Mutational analysis of a nanobody designed against a DUF1844 domain-containing protein

Target, a DUF1844 domain-containing protein from Myxococcia: MADEKKPAPIDFYTFCVSLGSSAFVHMGDAPHPETGEAHANLVLAQQTIDILGMLQDKTKGNLTEEEARFLDNLLDDLRLRYVTKASGKG

Starting binder, a 116-residue nanobody: QVQLVESGGGLVRTGGSLRLSCAASGSDLALSLFKWYRQAPGLQREWIATIAFLGLTGYASSVEGRFTGSRENEETVYLYLNNLEPEDTAVYYCEVIDPFTLESYWGQGTQVTVSS

Here is the predicted structure of the unmutated complex.
């Protein structure tokens, strides 16, 4: 009987969401998982969003239409949110 | 400690529709990622849908256009199964994933049986 628990295999959607969640935390829009407090760090938010942008560039031509649309929508949402924060309203 | 309960399975005829629910309870679920899988007898478990925060969704090609996922709130997601065929017969499972730790939690599954 094989009884060792394994985490779910990571896939493209989970990877993107993990990075997107980190960007949310760095924008101060969700609690930090370690401290439970919301704290903005816009330098880290921008860096995380740029990582997702690099992922989009490096995977061009290799994503399904659904995957590409998912990542595109995620980036659009994060970039808009970042601009709002960086403009001093956040 | 997160607990998941799937429901809404049953017996339907070919061409029929069902709505599956996945209700999660426990820790903070705001950024949690929900996934739907199915496992037909004798086959490996197959990912079929992802439902993320902000209403973002993705689907396996095998169900695209026929199945639709939605997020009711932070704790509940649905999977609408339309135009069902006998090959859709399976136990359907919901998984919730903490996007920071990658810890995942599974429900017990709900049986969908499609008769010809």
């Amino acid at each position: 009987m094989a009884d060792e628990k394994k985490p779910a295999p990571i896939d493209f959607y989970t990877f993107c969401v993990s990075l997107g969640s980190s960007a949310f935390v760095h924008m101060g829009d969700a609690p930090h998982p370690e401290t439970g407090e919301a704290h903005a760090n816009l330098v880290l938010a921008q860096q995380t969003i740029d990582i997702l942008g690099m992922l989009q560039d490096k995977t061009k031509g290799n994503l399904t239409e659904e995957e590409a649309r998912f990542l595109d929508n995620l980036l659009d949402d994060l970039r808009l949110r970042y601009v709002t924060k960086a403009s001093g309203k956040g | 400690q997160v607990q998941l309960v799937e429901s809404g399975g049953g017996l339907v005829r070919t061409g029929g529709s069902l709505r599956l629910s996945c209700a999660a309870s426990g820790s903070d679920l705001a950024l949690s990622l929900f996934k739907w899988y199915r496992q037909a007898p004798g086959l490996q478990r197959e990912w079929i849908a992802t439902i993320a925060f902000l209403g973002l969704t993705g689907y396996a090609s095998s169900v695209e256009g026929r199945f639709t996922g939605s997020r009711e709130n932070e704790e509940t997601v649905y999977l609408y199964l339309n135009n069902l065929e006998p090959e859709d017969t399976a136990v359907y499972y919901c998984e919730v994933i903490d996007p920071f730790t990658l810890e995942s939690y599974w429900g017990q599954g709900t049986q969908v049986t499609v008769s010809s």

The site centres on two helical stretches of the target, Y13 to V25 and E66 to R81, with adjoining loops. Initially, the binder's CDR1 and CDR3 lie against the first stretch, while CDR2 spans both. Numbering is sequential along each chain and follows no antibody scheme. All structures and binding outcomes are computed predictions, not measurements.

The first mutant is F53W in CDR2, where the phenylalanine rests against target V17, G20, S21, F24 and L74. This binder is predicted to bind about as avidly as the starting design, which remains the current lead. Tryptophan keeps these contacts except S21, and binder A52 leaves target F70, so the larger ring appears to offer no net gain.

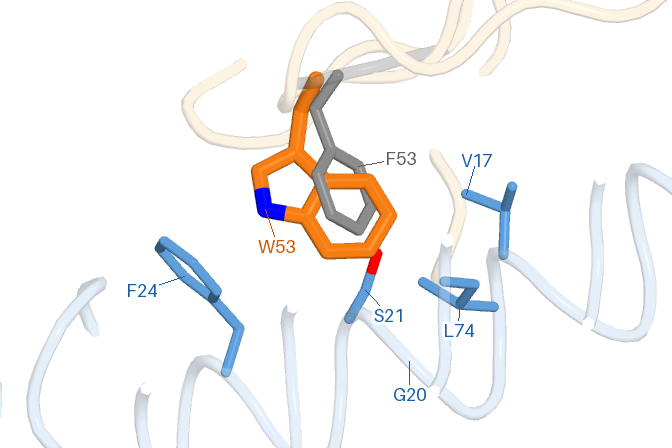
F53W beside target V17, G20, S21, F24 and L74, with the old side chain gray, the new one orange and target residues blue. Here and below, any dashes link polar atoms that lie close in one sampled model; the text follows the consensus of the predictions, so the two can differ.

D28S replaces a CDR1 aspartate that grazes target P31. For this variant, the modelled interface binds much the same. Serine has no steady contact, suggesting that the acid contributes little.

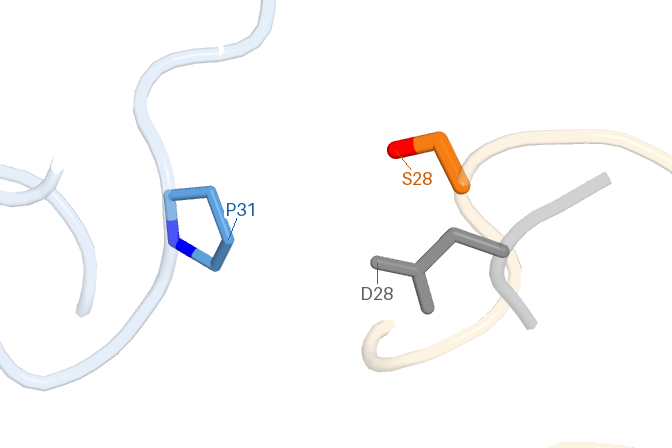
D28S near target P31.

L33W/S104L changes a CDR1 leucine lying against target T14 and V17 and a CDR3 serine that brushes target A8. When the pair is introduced, predicted binding declines sharply. Neither new residue can be placed reliably. Tryptophan may be too bulky against the helix, but the mutations are not tested separately.

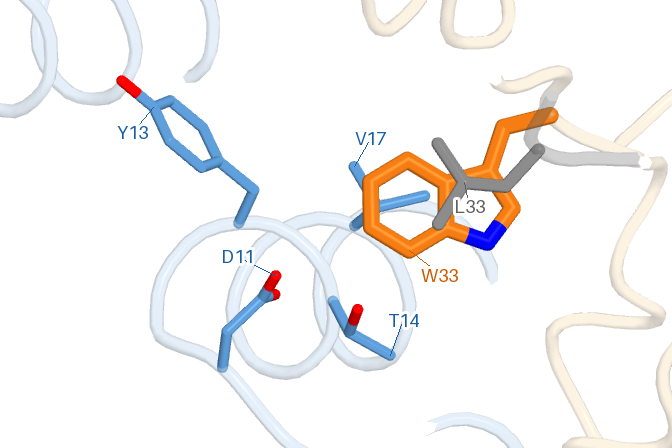
L33W beside target D11, Y13, T14 and V17.

G58Y/S104T alters the same serine and a CDR2 glycine in marginal contact with target Y13, E66 and F70. The combination weakens predicted binding. Y58 meets target F70 and T104 meets target A8, while binder A52 loses F70. The tyrosine may crowd CDR2, although either mutation could be responsible.

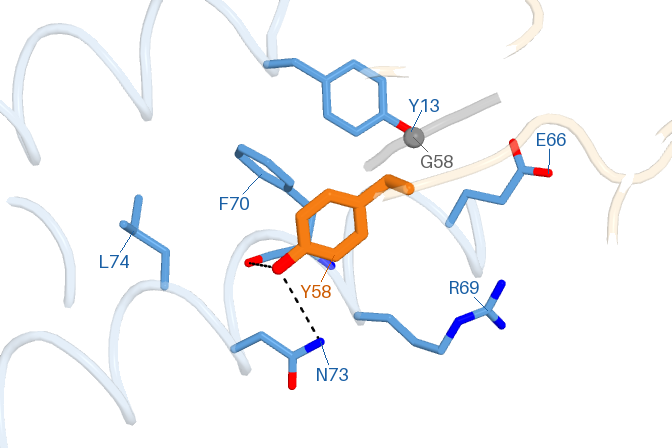
G58Y among target Y13, E66, R69 and F70.

F53Y adds a hydroxyl to the ring that sits against target V17, G20, S21, F24 and L74. The binder is predicted to outperform the current lead and replaces it. Y53 hydrogen-bonds to the backbone of target V17 and S21 and stays against V17 and G20. These bonds probably outweigh the reduced packing, which includes binder L31 leaving target A30.

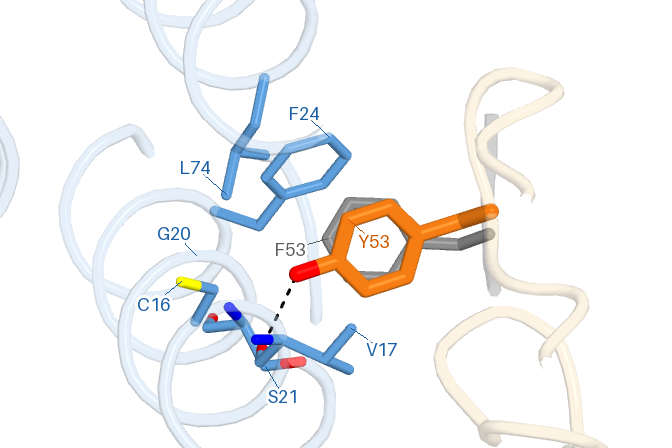
F53Y beside target V17, G20, S21 and F24.

Y53M exchanges that backbone-bonded tyrosine for a flexible, nonpolar side chain. This binder is expected to bind less avidly than the current lead. Methionine touches target V17, G20, S21 and F24, binder L31 regains target A30, and binder S104 bonds to the backbone of target K6. These gains apparently cannot replace the tyrosine's hydrogen bonds.

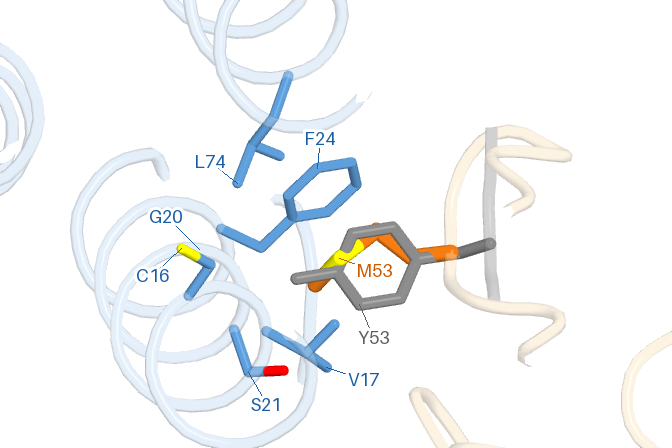
Y53M beside target V17, G20, S21 and F24.

G58A adds a methyl group to the glycine near target Y13, E66 and F70. The modelled interface binds better, and the mutation is carried forward with F53Y. Alanine nestles against Y13 and E66, which lose their packing with binder T50 and E64, respectively. A methyl plausibly fills a gap too small for the earlier tyrosine.

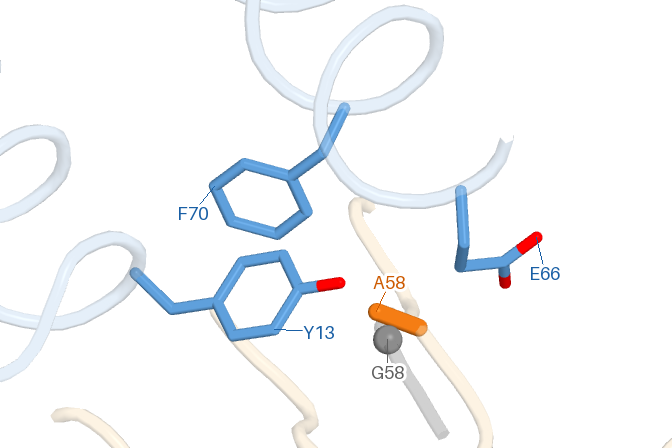
G58A among target Y13, E66 and F70.

T101D/E103F changes two CDR3 residues that lack steady target contacts. With both introduced, predicted binding improves, and this mutant becomes the current lead. D101 forms a salt bridge with target K5, and F103 lies along target K5, K6 and P7. Binder S104 also gains a backbone-to-backbone hydrogen bond with K6, while binder I97 and Y105 meet target A8 and K5, respectively. CDR3 seems to secure the target's lysine-bearing N-terminal segment through both charge and packing, though neither mutation can be credited alone.

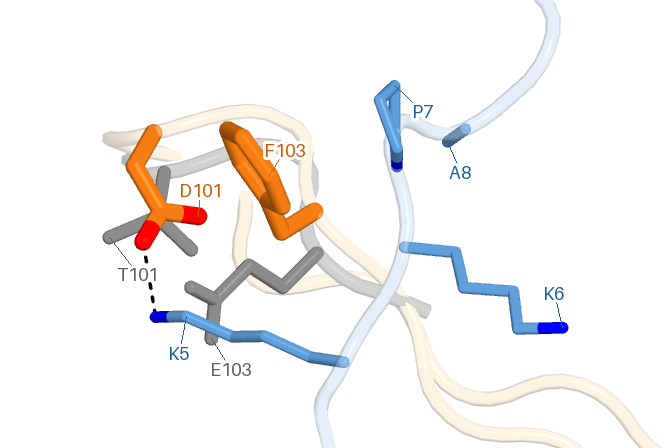
T101D/E103F beside target K5, K6, P7 and A8.

L54F enlarges a CDR2 leucine that contacts target F24 and D77. The mutation leaves predicted binding essentially as is and is not retained. Phenylalanine additionally reaches target L74, L78 and R81, and binder Y53 meets L74. The contacts do not explain why this broader footprint brings no benefit.

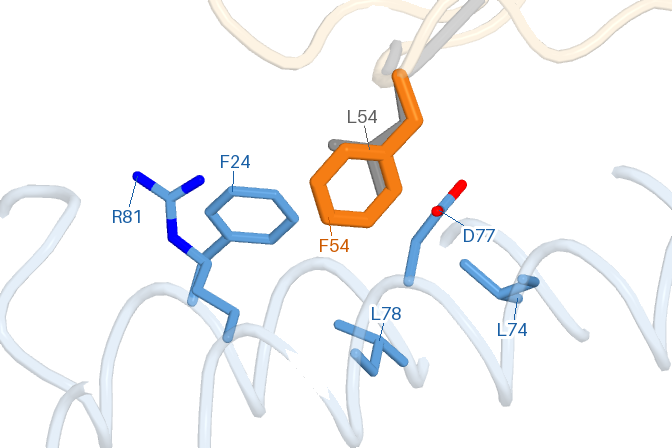
L54F among target F24, L74, D77, L78 and R81.

L54N puts a polar amide in place of the same leucine, beside target F24 and D77. The binder is predicted to underperform the current lead. Asparagine only skims D77, and binder Y53 loses its backbone hydrogen bonds and its contact with target G20. A hydrophobic residue here, whether leucine or phenylalanine, may help seat the neighbouring tyrosine.

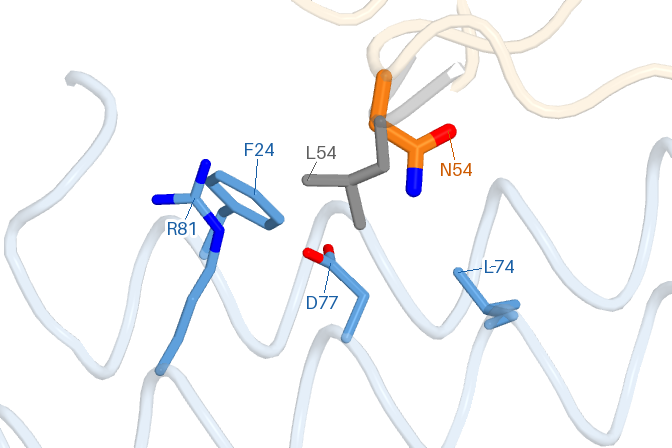
L54N among target F24, L74, D77 and R81.

P99R replaces a CDR3 proline that touches target S21 and bonds through its backbone to target S18. This binder is expected to bind far less avidly than the current lead. Arginine scarcely reaches either serine, the salt bridge from binder D101 disappears, and binder L102 loses its contact with target I10. Proline's rigidity probably maintains the loop shape these interactions require.

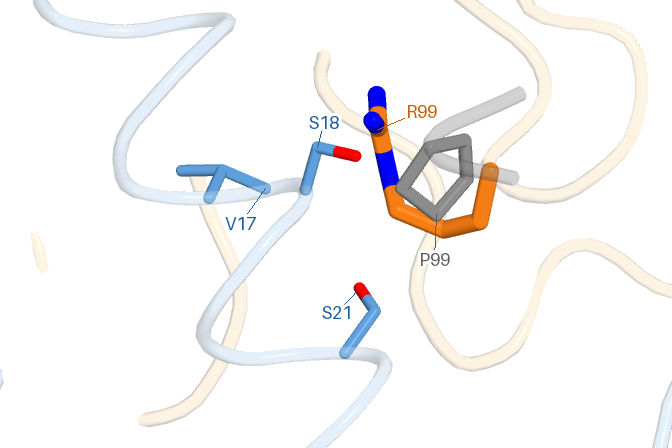
P99R beside target V17, S18 and S21.

L56H/F103Q changes a CDR2 leucine lying on target F70, N73 and L74, together with the phenylalanine along target K5 to P7. The modelled interface binds far worse. H56 keeps the leucine's partners and adds a hydrogen bond to target D77, but Q103 retains only K5 and the D101 salt bridge is lost. Burying a polar histidine, loosening the N-terminal segment, or both could account for this.

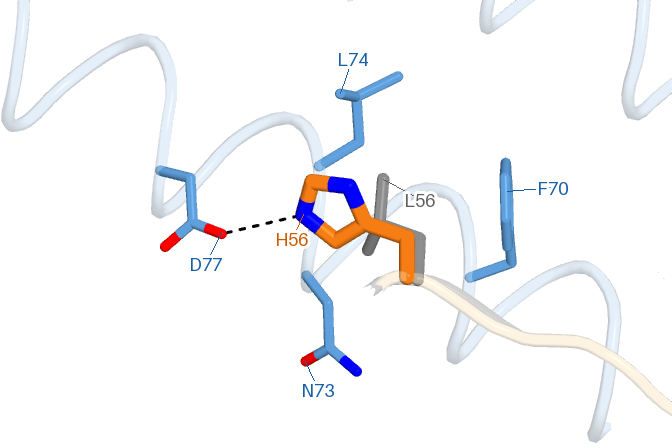
L56H beside target F70, N73, L74 and D77.

D28N neutralizes the CDR1 aspartate, which has no stable contact in the current lead. When it is introduced, predicted binding holds steady, and the lead is unchanged. Asparagine just brushes target P31, consistent with a peripheral position that also tolerates serine.

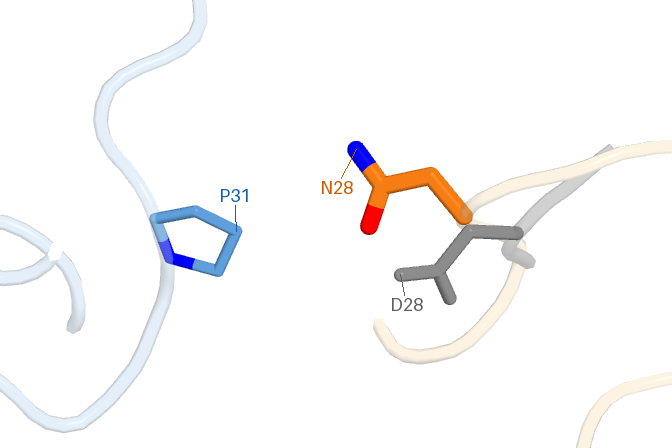
D28N near target P31.

A30E places an acid at another CDR1 position without a steady target partner. It leaves predicted binding about as is and is not kept. Glutamate grazes target D29, and binder Q108 gains a contact with target M1. The two acids are perhaps too exposed to solvent for repulsion to matter.

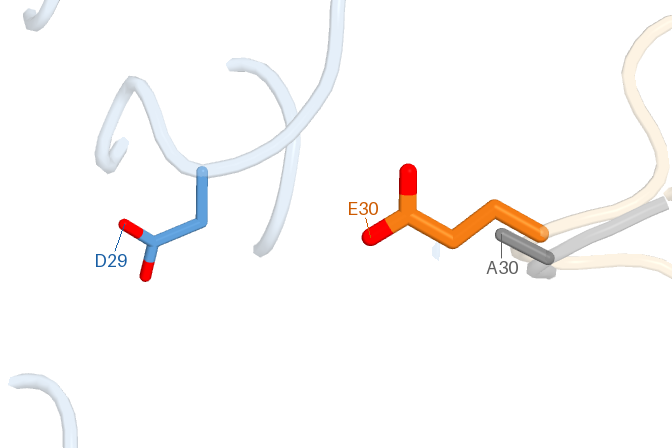
A30E near target D29.

Y53L/L102W replaces the backbone-bonded tyrosine, now touching target V17, G20 and F24, and a CDR3 leucine that contacts target I10 and pairs with the backbone of target A8. The binder is predicted to underperform the current lead. L53 keeps only packing with V17 and F24. W102 preserves the leucine's interactions, reaches target T14 and F15, and hydrogen-bonds to target S18, while binder A52 regains target F70. As with Y53M, losing the tyrosine's bonds may dominate, but the effect of W102 alone is unknown.

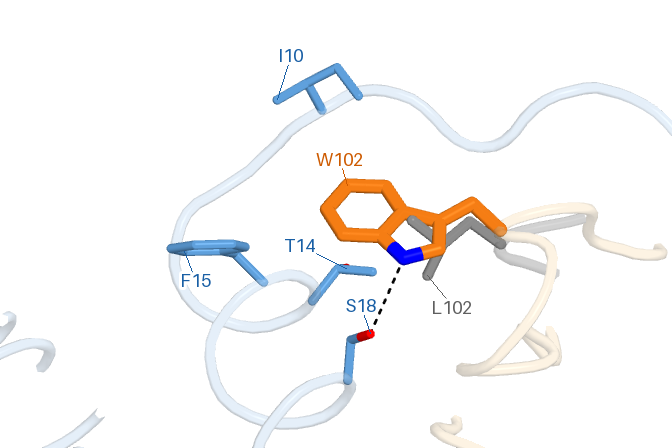
L102W beside target I10, T14, F15 and S18.

I97Y enlarges a CDR3 isoleucine that rests against target A8. This binder is expected to bind far less avidly than the current lead. Tyrosine contacts target A8 and T14 and hydrogen-bonds to S18, and binder L33, T50 and A52 gain packing. However, binder K35, P99 and D101 lose their polar links to target T14, S18 and K5, respectively. The bulky ring seems to make its own contacts at the expense of an existing network.

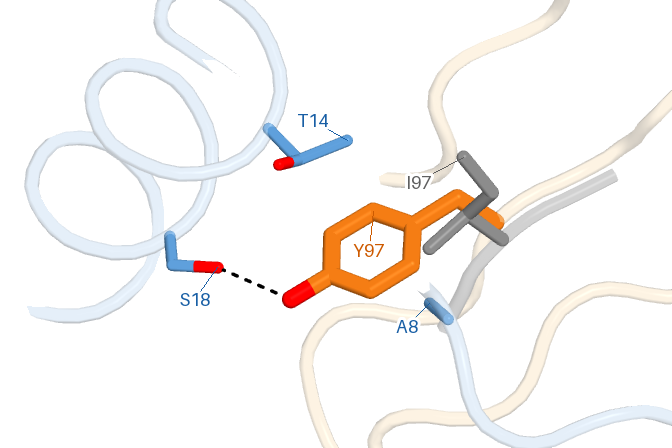
I97Y beside target A8, T14 and S18.

Y53W/F103V changes the tyrosine bonded to target V17 and S21 and the phenylalanine covering target K5 to P7. For this variant, the modelled interface binds far worse. W53 packs broadly but lacks the hydrogen bonds, and V103 reaches only K5. The D101 salt bridge and the contact of binder L102 with target I10 also vanish, so weakening of both CDR2 and CDR3 is plausible.

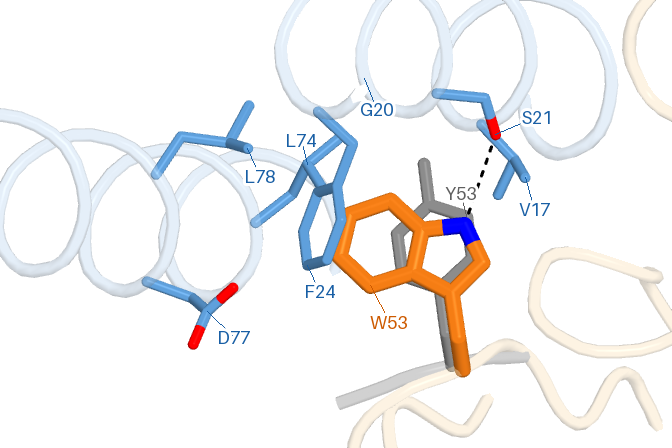
Y53W beside target V17, G20, S21, F24 and L74.

I97G removes the isoleucine side chain that meets target A8. The mutation greatly weakens predicted binding. Glycine makes no steady contact, and binder L102 leaves target I10, although binder F100 and W106 gain target S22 and P9, respectively. Taken with I97Y, this suggests that CDR3 needs a medium-sized hydrophobic support here.

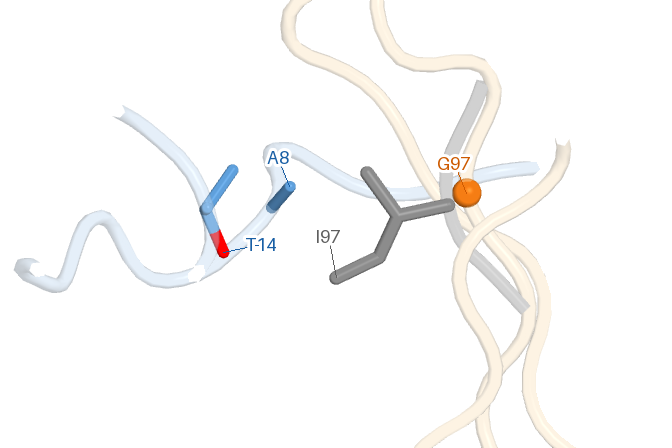
I97G beside target A8 and T14.

L31F/T50S changes a CDR1 leucine contacting target S21, F24 and A30 and a CDR2 threonine that skims target Y13 and F70. The binder is predicted to underperform the current lead. F31 keeps F24 and A30 but loses S21, while S50 grazes only Y13. Leucine may fit the helix better than a flat ring, though the smaller serine could also contribute.

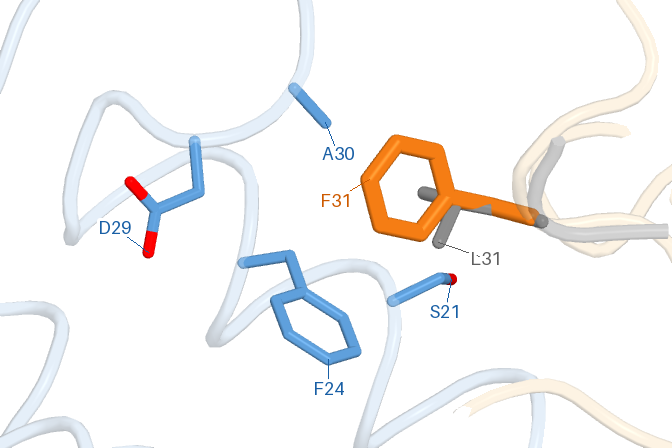
L31F beside target S21, F24, D29 and A30.

The best design overall carries F53Y/G58A/T101D/E103F. It is predicted to bind far better than the starting nanobody, and its interface is modelled with confidence.

Final sequence: QVQLVESGGGLVRTGGSLRLSCAASGSDLALSLFKWYRQAPGLQREWIATIAYLGLTAYASSVEGRFTGSRENEETVYLYLNNLEPEDTAVYYCEVIDPFDLFSYWGQGTQVTVSS

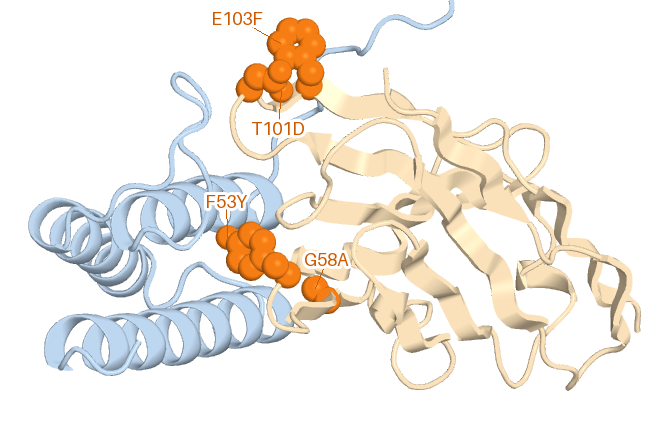
The final complex, with the target pale blue, the binder pale orange and side chains that differ from the start as orange spheres.

Against the target's helices, the predictions favor tyrosine at binder position 53, where it hydrogen-bonds to the backbone, supported by a hydrophobic residue at 54 and a small alanine at 58. The favored design retains leucines at 31, 33 and 56, although these are varied only in double mutants. Framework K35, paired with target D11, and W47, against target Y13, also form part of the interface but are untested.

In CDR3, the predictions favor isoleucine at 97, proline at 99, and an acid at 101 combined with an aromatic ring at 103 to engage target K5 to P7. Binder positions 28 and 30 appear indifferent to the changes tried. The predictions argue against a polar residue at 54, much more or much less bulk at 97, and added contacts that come at the cost of established hydrogen bonds or the salt bridge to target K5.